Engineer: The target is bacterial coenzyme PQQ synthesis protein D (PqqD): MSKLNSLAISENGFIFKPSTGESFTTNEIGLLIISFLKQGKTADEIINEITKEFDVDAISAGRDLYEYLDFLKREKMLD

The starting antibody Fv, numbered sequentially along each chain, is: VH: QITLKESGPTLVKPTQTLTLTCTFSGFSPTTGYRGDSWIRQPPGKALEWLALIGAGGMTANNPSLKSRLTVTKDTSKNQVVLTMTNMDPVDTATYYCARNYGDIGMAYWGQGTLVTVSS VL: DIQMTQSPSSLSTSVGDRVTITCRASQGIDDELAWYQQKPGKAPKLLIYEATSLQSGVASRFSGSGSGTDFTFTISSLQPEDVATYFCQQYYLSSKTFGQGTKLEIK

Predicted starting complex, target first:
């Protein structure tokens, strides 16, 4: 959570990591996931919200979510 | 075992845009997958990382080349595409794609493709 | 960016000798350091990951040590097929920087 809250994030999907000066770009779904993580939602809650907003089943949404969480952790953007 | 293959033009004129495609075939583990990178190596010189594309379409570009690089992914075709604008003779290099896994780094590499930038 | 400084830039030794190559990061990278072997005209091949872990299918004469900023790659007994250029690479940041390489030759 503390790493996630330190990111500078634009509505256009631009992400700046002040600790390293690195910049990233993410898409609409990526921004939504970050927003839910900042709200303290669980993985199951996030999967449910994704399936409501997008035409995707829960299994596919779950796989995509965990890949994204692993990416954020790997890139030191999530604790 | 996964195979990566770079494809695209081998000769490009200065100012032109280079488009390279990395095609993935065979079996690759999903556990630990972090994304796919493009790397280049000028003849006789060090490897230079260009860009990464990962989960959720997340991309990161080499900051010295950031405005020139675009990386996209087509999961249905098992392809990652690098676009590099305004090519110059100094961009002559062998271009590689590589697949990143979490704790392992770049475990799988393509054989590379030499791109020569010349009039 | 994190600079990776390899030493030496080239090395010539005899079959059976112990080979040591060092790599220093400009800031701490924990154990997120890989070593690659590259033979002429070939793509790099991953040998060591997480500074010390041997990749599957890689000969046991290759090893790595270190953490933080100082890392060492060792070949316990040099074989003729080990002639190559060796690179370290940090993957602590998204900008995956490489060392300049060490060209290894046999006398």

Analyst: Every structure and effect on binding here is computed rather than measured, reflecting how a structure prediction model judges the interface.

Engineer: What does heavy-chain G102I do?

Analyst: It ranks worse than the starting design. This CDR-H3 glycine only grazes target R74. Isoleucine may be too bulky there, but its placement is uncertain, so contacts cannot settle the cause.

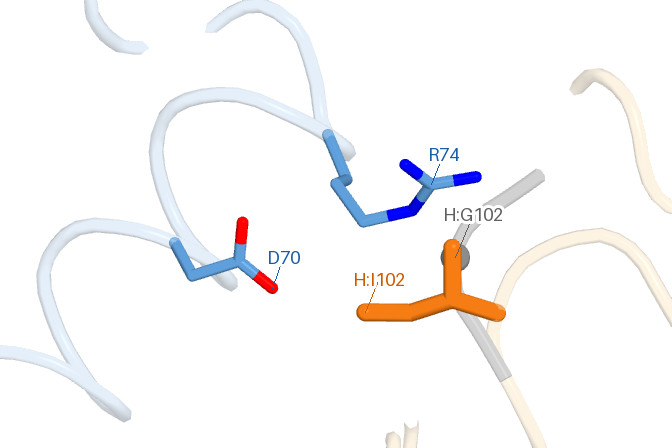
Heavy-chain G102I near target D70 and R74, with the old side chain gray, the new one orange and target residues blue. The close-ups each come from a single predicted structure, whose polar contacts are dashed; some don't hold up in repeat predictions, and the text doesn't count them.

Engineer: How about heavy-chain G56S with M58F?

Analyst: The predicted effect is negative. In CDR-H2, G56 makes a backbone hydrogen bond to target N27, while M58 nestles among target I15, F24, T26, Y68 and F71. Neither replacement is placed reliably. A rigid ring may fit that largely hydrophobic patch less well than flexible methionine, but either swap could be responsible.

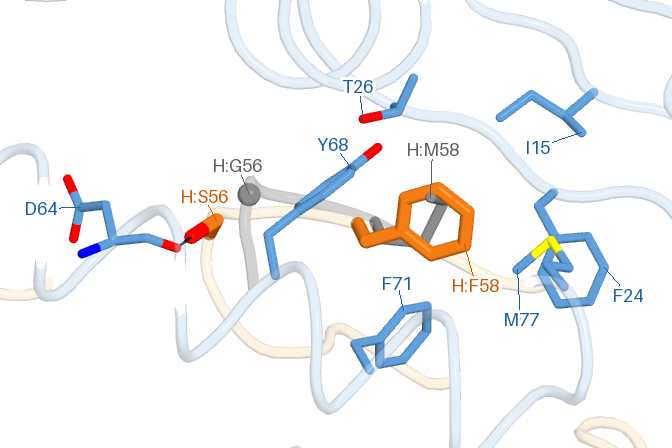
Heavy-chain G56S and M58F, with target residues including I15, F24, Y68 and F71.

Engineer: And light-chain Y92T?

Analyst: It ranks about level, so the start remains the running best. This CDR-L3 tyrosine rests against target K76 and hydrogen-bonds to it through the backbone. Threonine could in principle keep that bond, but its position is unresolved.

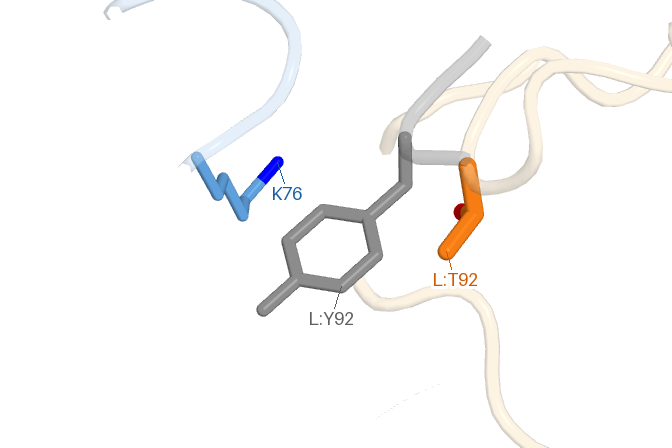
Light-chain Y92T beside target K76.

Engineer: What happens with heavy-chain G56M?

Analyst: It is predicted to stabilize the complex and becomes the running best. Glycine offers only its backbone bond to target N27. Methionine makes backbone bonds with target T26 and N27 and lays its side chain against I29, G30, I33, D64 and Y68. It probably helps by covering helical surface that glycine leaves unfilled.

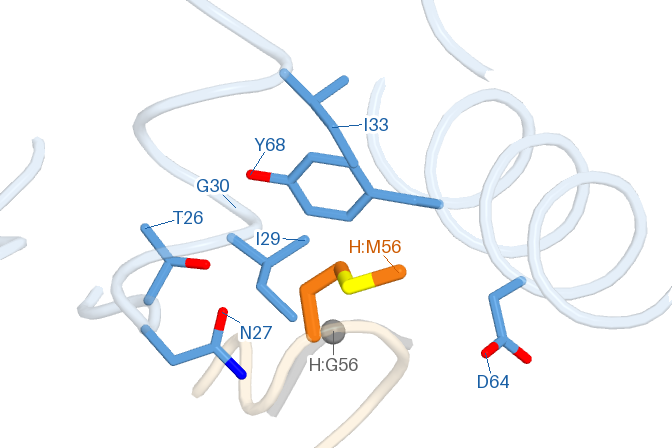
Heavy-chain G56M among target T26, N27, I29, G30, I33, D64 and Y68.

Engineer: On that background, what about light-chain Y92E?

Analyst: The predicted effect is neutral, and tyrosine stays. Glutamate replaces tyrosine's contacts to target K76 with a salt bridge, but light-chain E32 loses its own bridge to that lysine. The charge pairing seems merely to move.

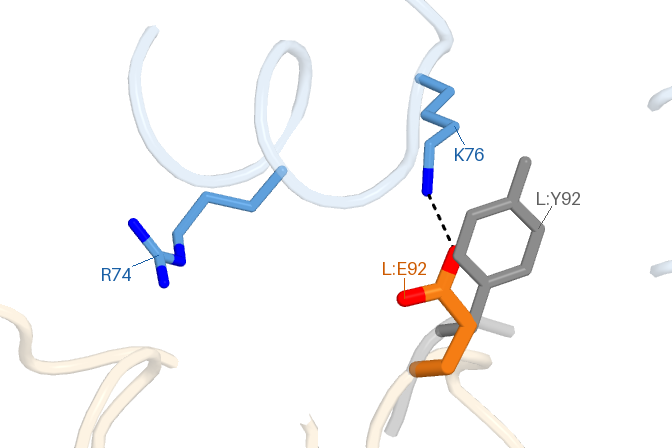
Light-chain Y92E near target R74 and K76.

Engineer: How does heavy-chain M56I fare?

Analyst: It comes out far behind in the prediction. Methionine's broad contacts, from target I29 to Y68, give way to an isoleucine with no dependable placement. Both are hydrophobic, so the site may need methionine's long, unbranched shape.

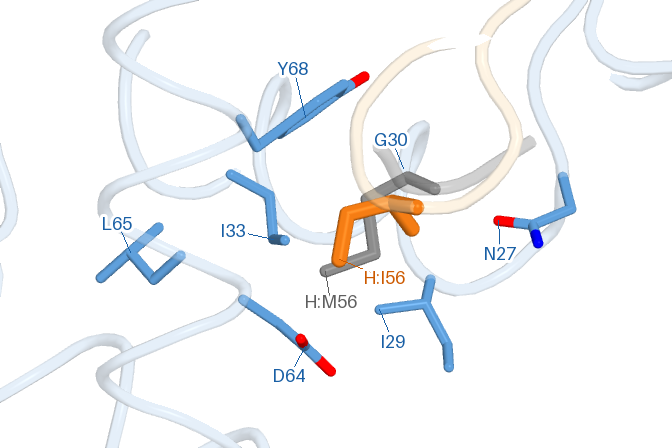
Heavy-chain M56I, with target residues including I29, I33, L65 and Y68.

Engineer: And heavy-chain A55F?

Analyst: This variant is predicted to destabilize the complex strongly. The CDR-H2 alanine sits against target E67 and Y68, whereas phenylalanine cannot be located with confidence. A space that suits a methyl group plausibly cannot hold a ring.

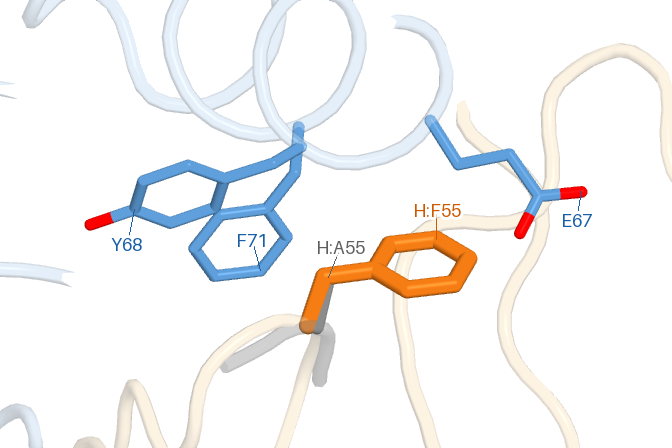
Heavy-chain A55F beside target E67, Y68 and F71.

Engineer: What comes of light-chain L93Y with S94N?

Analyst: The ranking hardly moves, and neither is kept. Tyrosine touches target T20 and E22 just as leucine does. Asparagine retains serine's backbone bond to target E22 and contact with F24, trading the side-chain bond to E22 for bonds to target K17 and the S23 backbone. Extra hydrogen bonds may only repay the cost of displacing water.

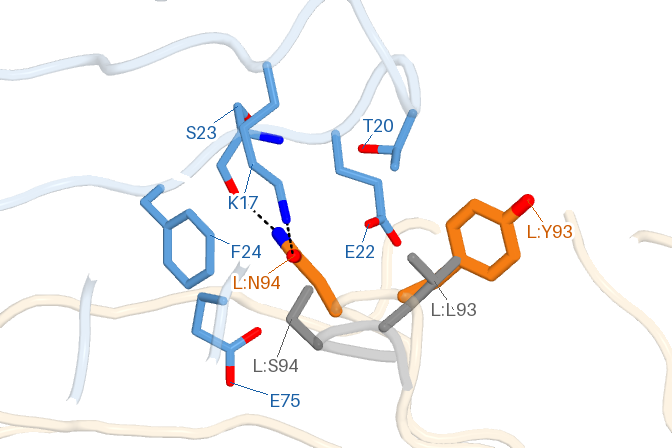
Light-chain L93Y and S94N, with target residues including K17, T20, E22, S23 and F24.

Engineer: What about heavy-chain A60K with light-chain S94F?

Analyst: Together they rank worse. Lysine meets target F24 as alanine does. Phenylalanine gives up serine's side-chain bond to target E22 and reaches F71 and E75. A charge beside an aromatic patch, or a ring beside a carboxylate, could be costly, but the pairing leaves the cause open.

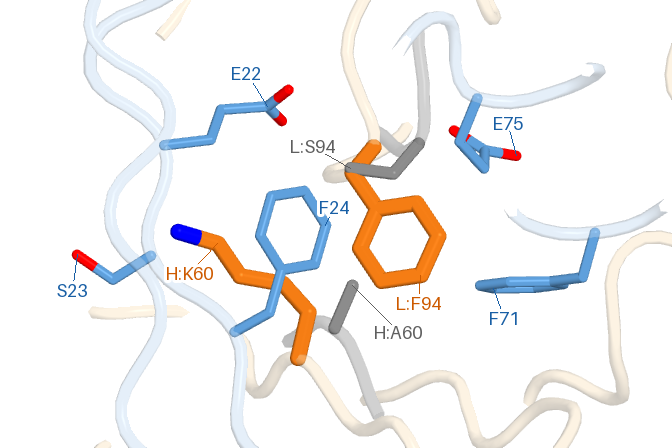
Heavy-chain A60K and light-chain S94F near target E22, S23, F24, F71 and E75.

Engineer: And heavy-chain T59D with G102D?

Analyst: The pair comes out behind in the prediction. D59 keeps threonine's hydrogen bonding with target T25 and adds to it, while D102 forms a salt bridge with target R74. However, light-chain Y91 loses its backbone bond to R74, and heavy-chain R34 switches from target D70 to E75. These rearrangements may outweigh the local gains.

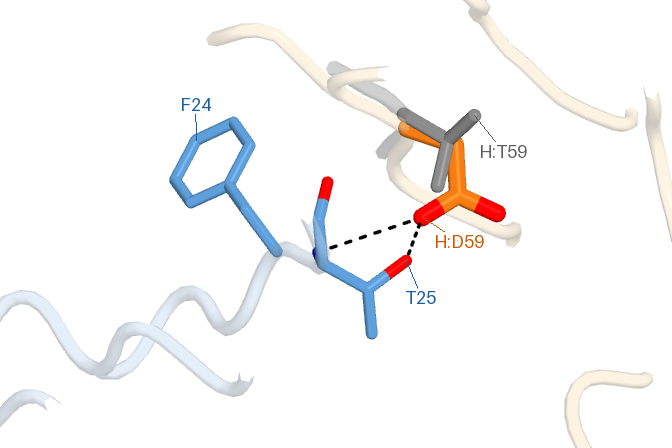
Heavy-chain T59D beside target F24 and T25.

Engineer: How does heavy-chain A55V compare?

Analyst: It roughly ties with the running best, so alanine stays. Valine keeps the contacts with target E67 and Y68 and adds F71, while heavy-chain R34 loses its salt bridge to target D70. A little extra bulk appears tolerable, without net benefit.

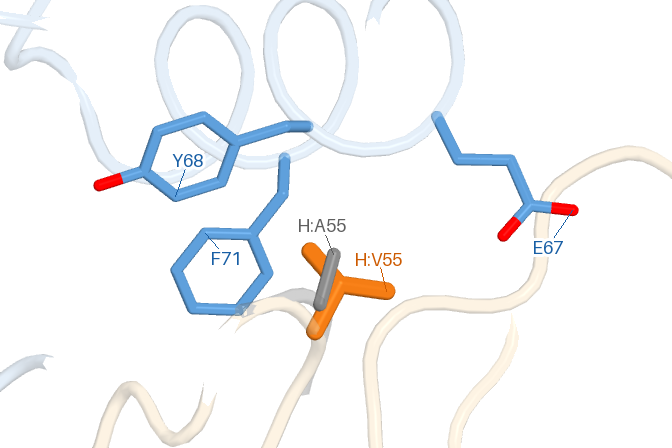
Heavy-chain A55V beside target E67, Y68 and F71.

Engineer: What do light-chain S94L and S95T do?

Analyst: The prediction is essentially unchanged, and both are dropped. Leucine loses serine's side-chain bond to target E22 but reaches E75, and threonine hydrogen-bonds to E22, which S95 only brushes. Meanwhile, heavy-chain M58 loses touch with target I15 and M77, and heavy-chain A60 with target F24, perhaps cancelling any gain.

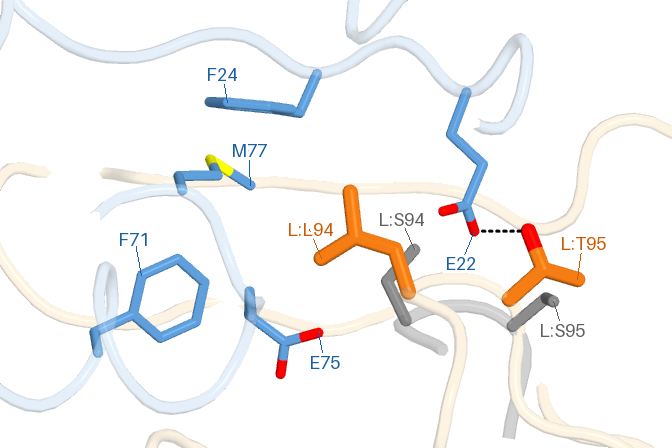
Light-chain S94L and S95T near target E22, F24, F71, E75 and M77.

Engineer: And light-chain S94V with K96Y?

Analyst: The predicted effect is positive, and both join the running best. Valine keeps the backbone bond to target E22 and lies against E22 and F24. Tyrosine has no persistent target contact here, so lysine's salt bridge to target E75 goes, along with its closeness to the positive R74. Heavy-chain R34 leaves target D70 and takes over E75. Less repulsion or valine's compact fit could explain the gain, but neither swap is isolated.

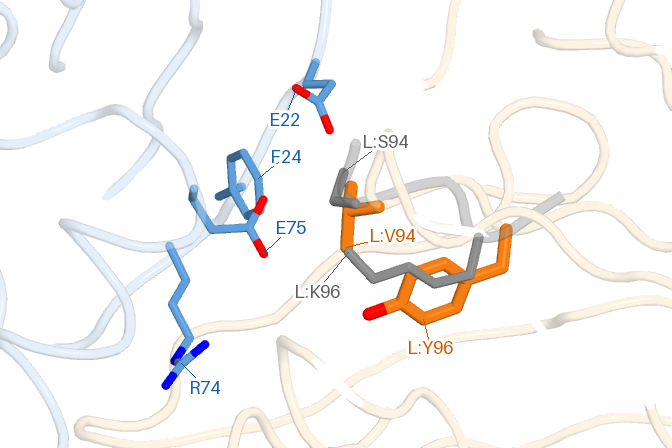
Light-chain S94V and K96Y near target E22, F24, R74 and E75.

Engineer: What about light-chain S95G?

Analyst: It ranks worse. Neither residue holds a lasting contact with the target, so the contacts offer little explanation. Glycine may make CDR-L3 too flexible.

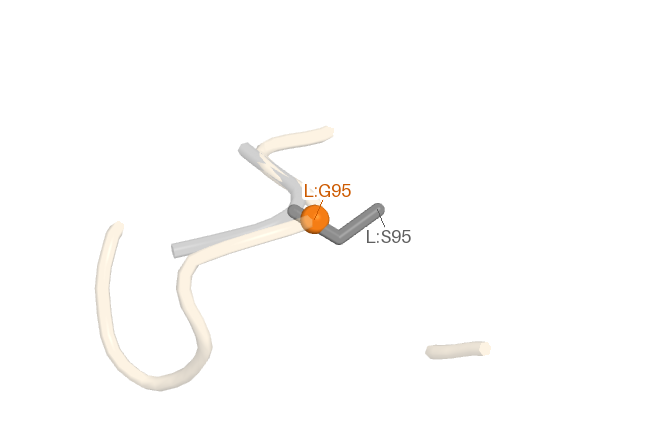
Light-chain S95G, with no target residue close enough to draw.

Engineer: How do heavy-chain G57R and light-chain V94Y fare?

Analyst: The predicted effect is strongly negative. Arginine, like glycine, only skims target T25, T26 and N27, and tyrosine repeats valine's contacts. Elsewhere, heavy-chain M56 loses a backbone bond to target N27, and heavy-chain R34 nears the like-charged target R74, although light-chain E32 and Y91 gain bonds to it. A disturbed CDR-H2 may contribute, but these mixed changes do not clearly explain so large a drop.

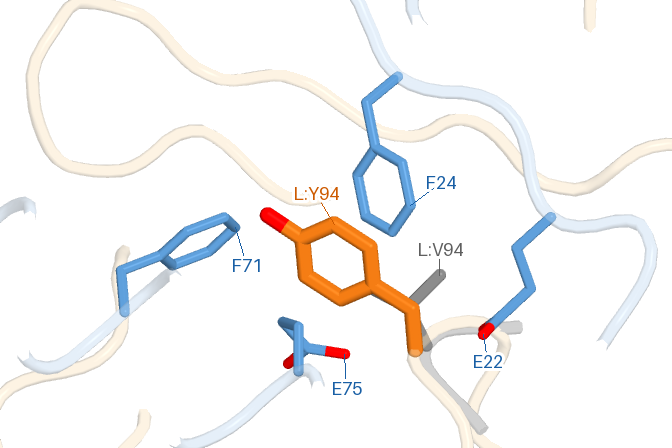
Light-chain V94Y near target E22, F24, F71 and E75.

Engineer: And heavy-chain G57D?

Analyst: It comes out far ahead in the prediction and becomes the running best. Aspartate settles against target N27, which glycine scarcely reaches. That contact seems small for the gain, and no salt bridge appears. Aspartate might also steady the loop between heavy-chain M56 and M58.

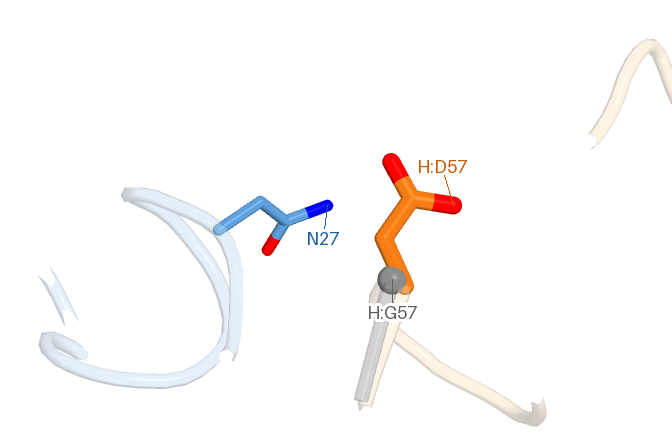
Heavy-chain G57D beside target N27.

Engineer: What happens with heavy-chain G35A and light-chain L93H?

Analyst: The variant ranks better, and both are kept. Histidine preserves leucine's contacts with target T20 and E22. In CDR-H1, alanine just reaches target F71, where glycine has no stable contact. Nearby, heavy-chain Y33 moves from target E67 onto D70, F71 and R74, while heavy-chain R34 releases F71 and E75. A reseated CDR-H1 may be the benefit, though neither swap can take sole credit.

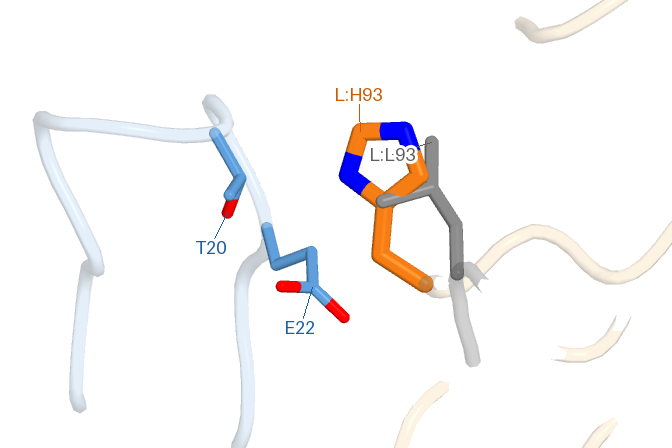
Light-chain L93H beside target T20 and E22.

Engineer: Which design is best overall?

Analyst: The one carrying heavy-chain G35A, G56M and G57D with light-chain L93H, S94V and K96Y. It ranks far better than the start, and its interface is predicted with confidence.

Its sequence is: VH: QITLKESGPTLVKPTQTLTLTCTFSGFSPTTGYRADSWIRQPPGKALEWLALIGAMDMTANNPSLKSRLTVTKDTSKNQVVLTMTNMDPVDTATYYCARNYGDIGMAYWGQGTLVTVSS VL: DIQMTQSPSSLSTSVGDRVTITCRASQGIDDELAWYQQKPGKAPKLLIYEATSLQSGVASRFSGSGSGTDFTFTISSLQPEDVATYFCQQYYHVSYTFGQGTKLEIK

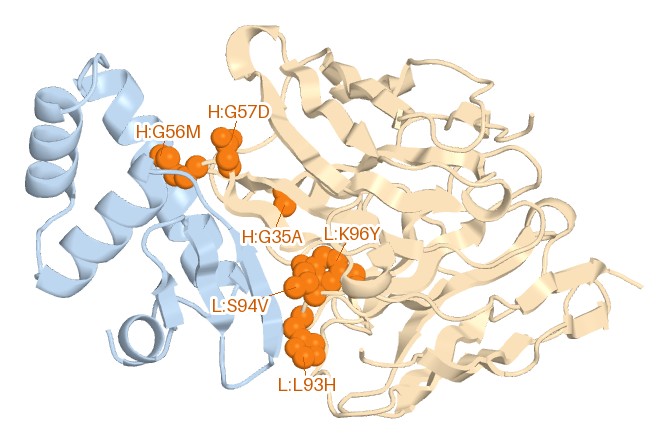
The whole final complex, with the target pale blue, the binder pale orange and side chains that differ from the start as orange spheres.

Engineer: What does this target want from a binder?

Analyst: The predictions favor an interface built around heavy-chain CDR-H2: a small residue at 55, methionine at 56 against the target helices, aspartate at 57 beside target N27, M58 in the aromatic patch, and the backbone of 59 paired with target T25. Heavy-chain Y33 covers target D70, F71 and R74, while heavy-chain R34 pairs with target E67.

On the light-chain side, they favor an acidic E32 facing target R74 and K76, backbone bonds from 91, 92 and 94, and compact V94 together with uncharged Y96, which hydrogen-bonds to target E75 in the final design. Light-chain 92 and 93 tolerate some variety.

They disfavor phenylalanine at heavy-chain 55, isoleucine at heavy-chain 56, replacing heavy-chain G102, and glycine at light-chain 95. Aromatics at light-chain 94 and arginine at heavy-chain 57 also look unfavorable, though only on evidence from paired swaps.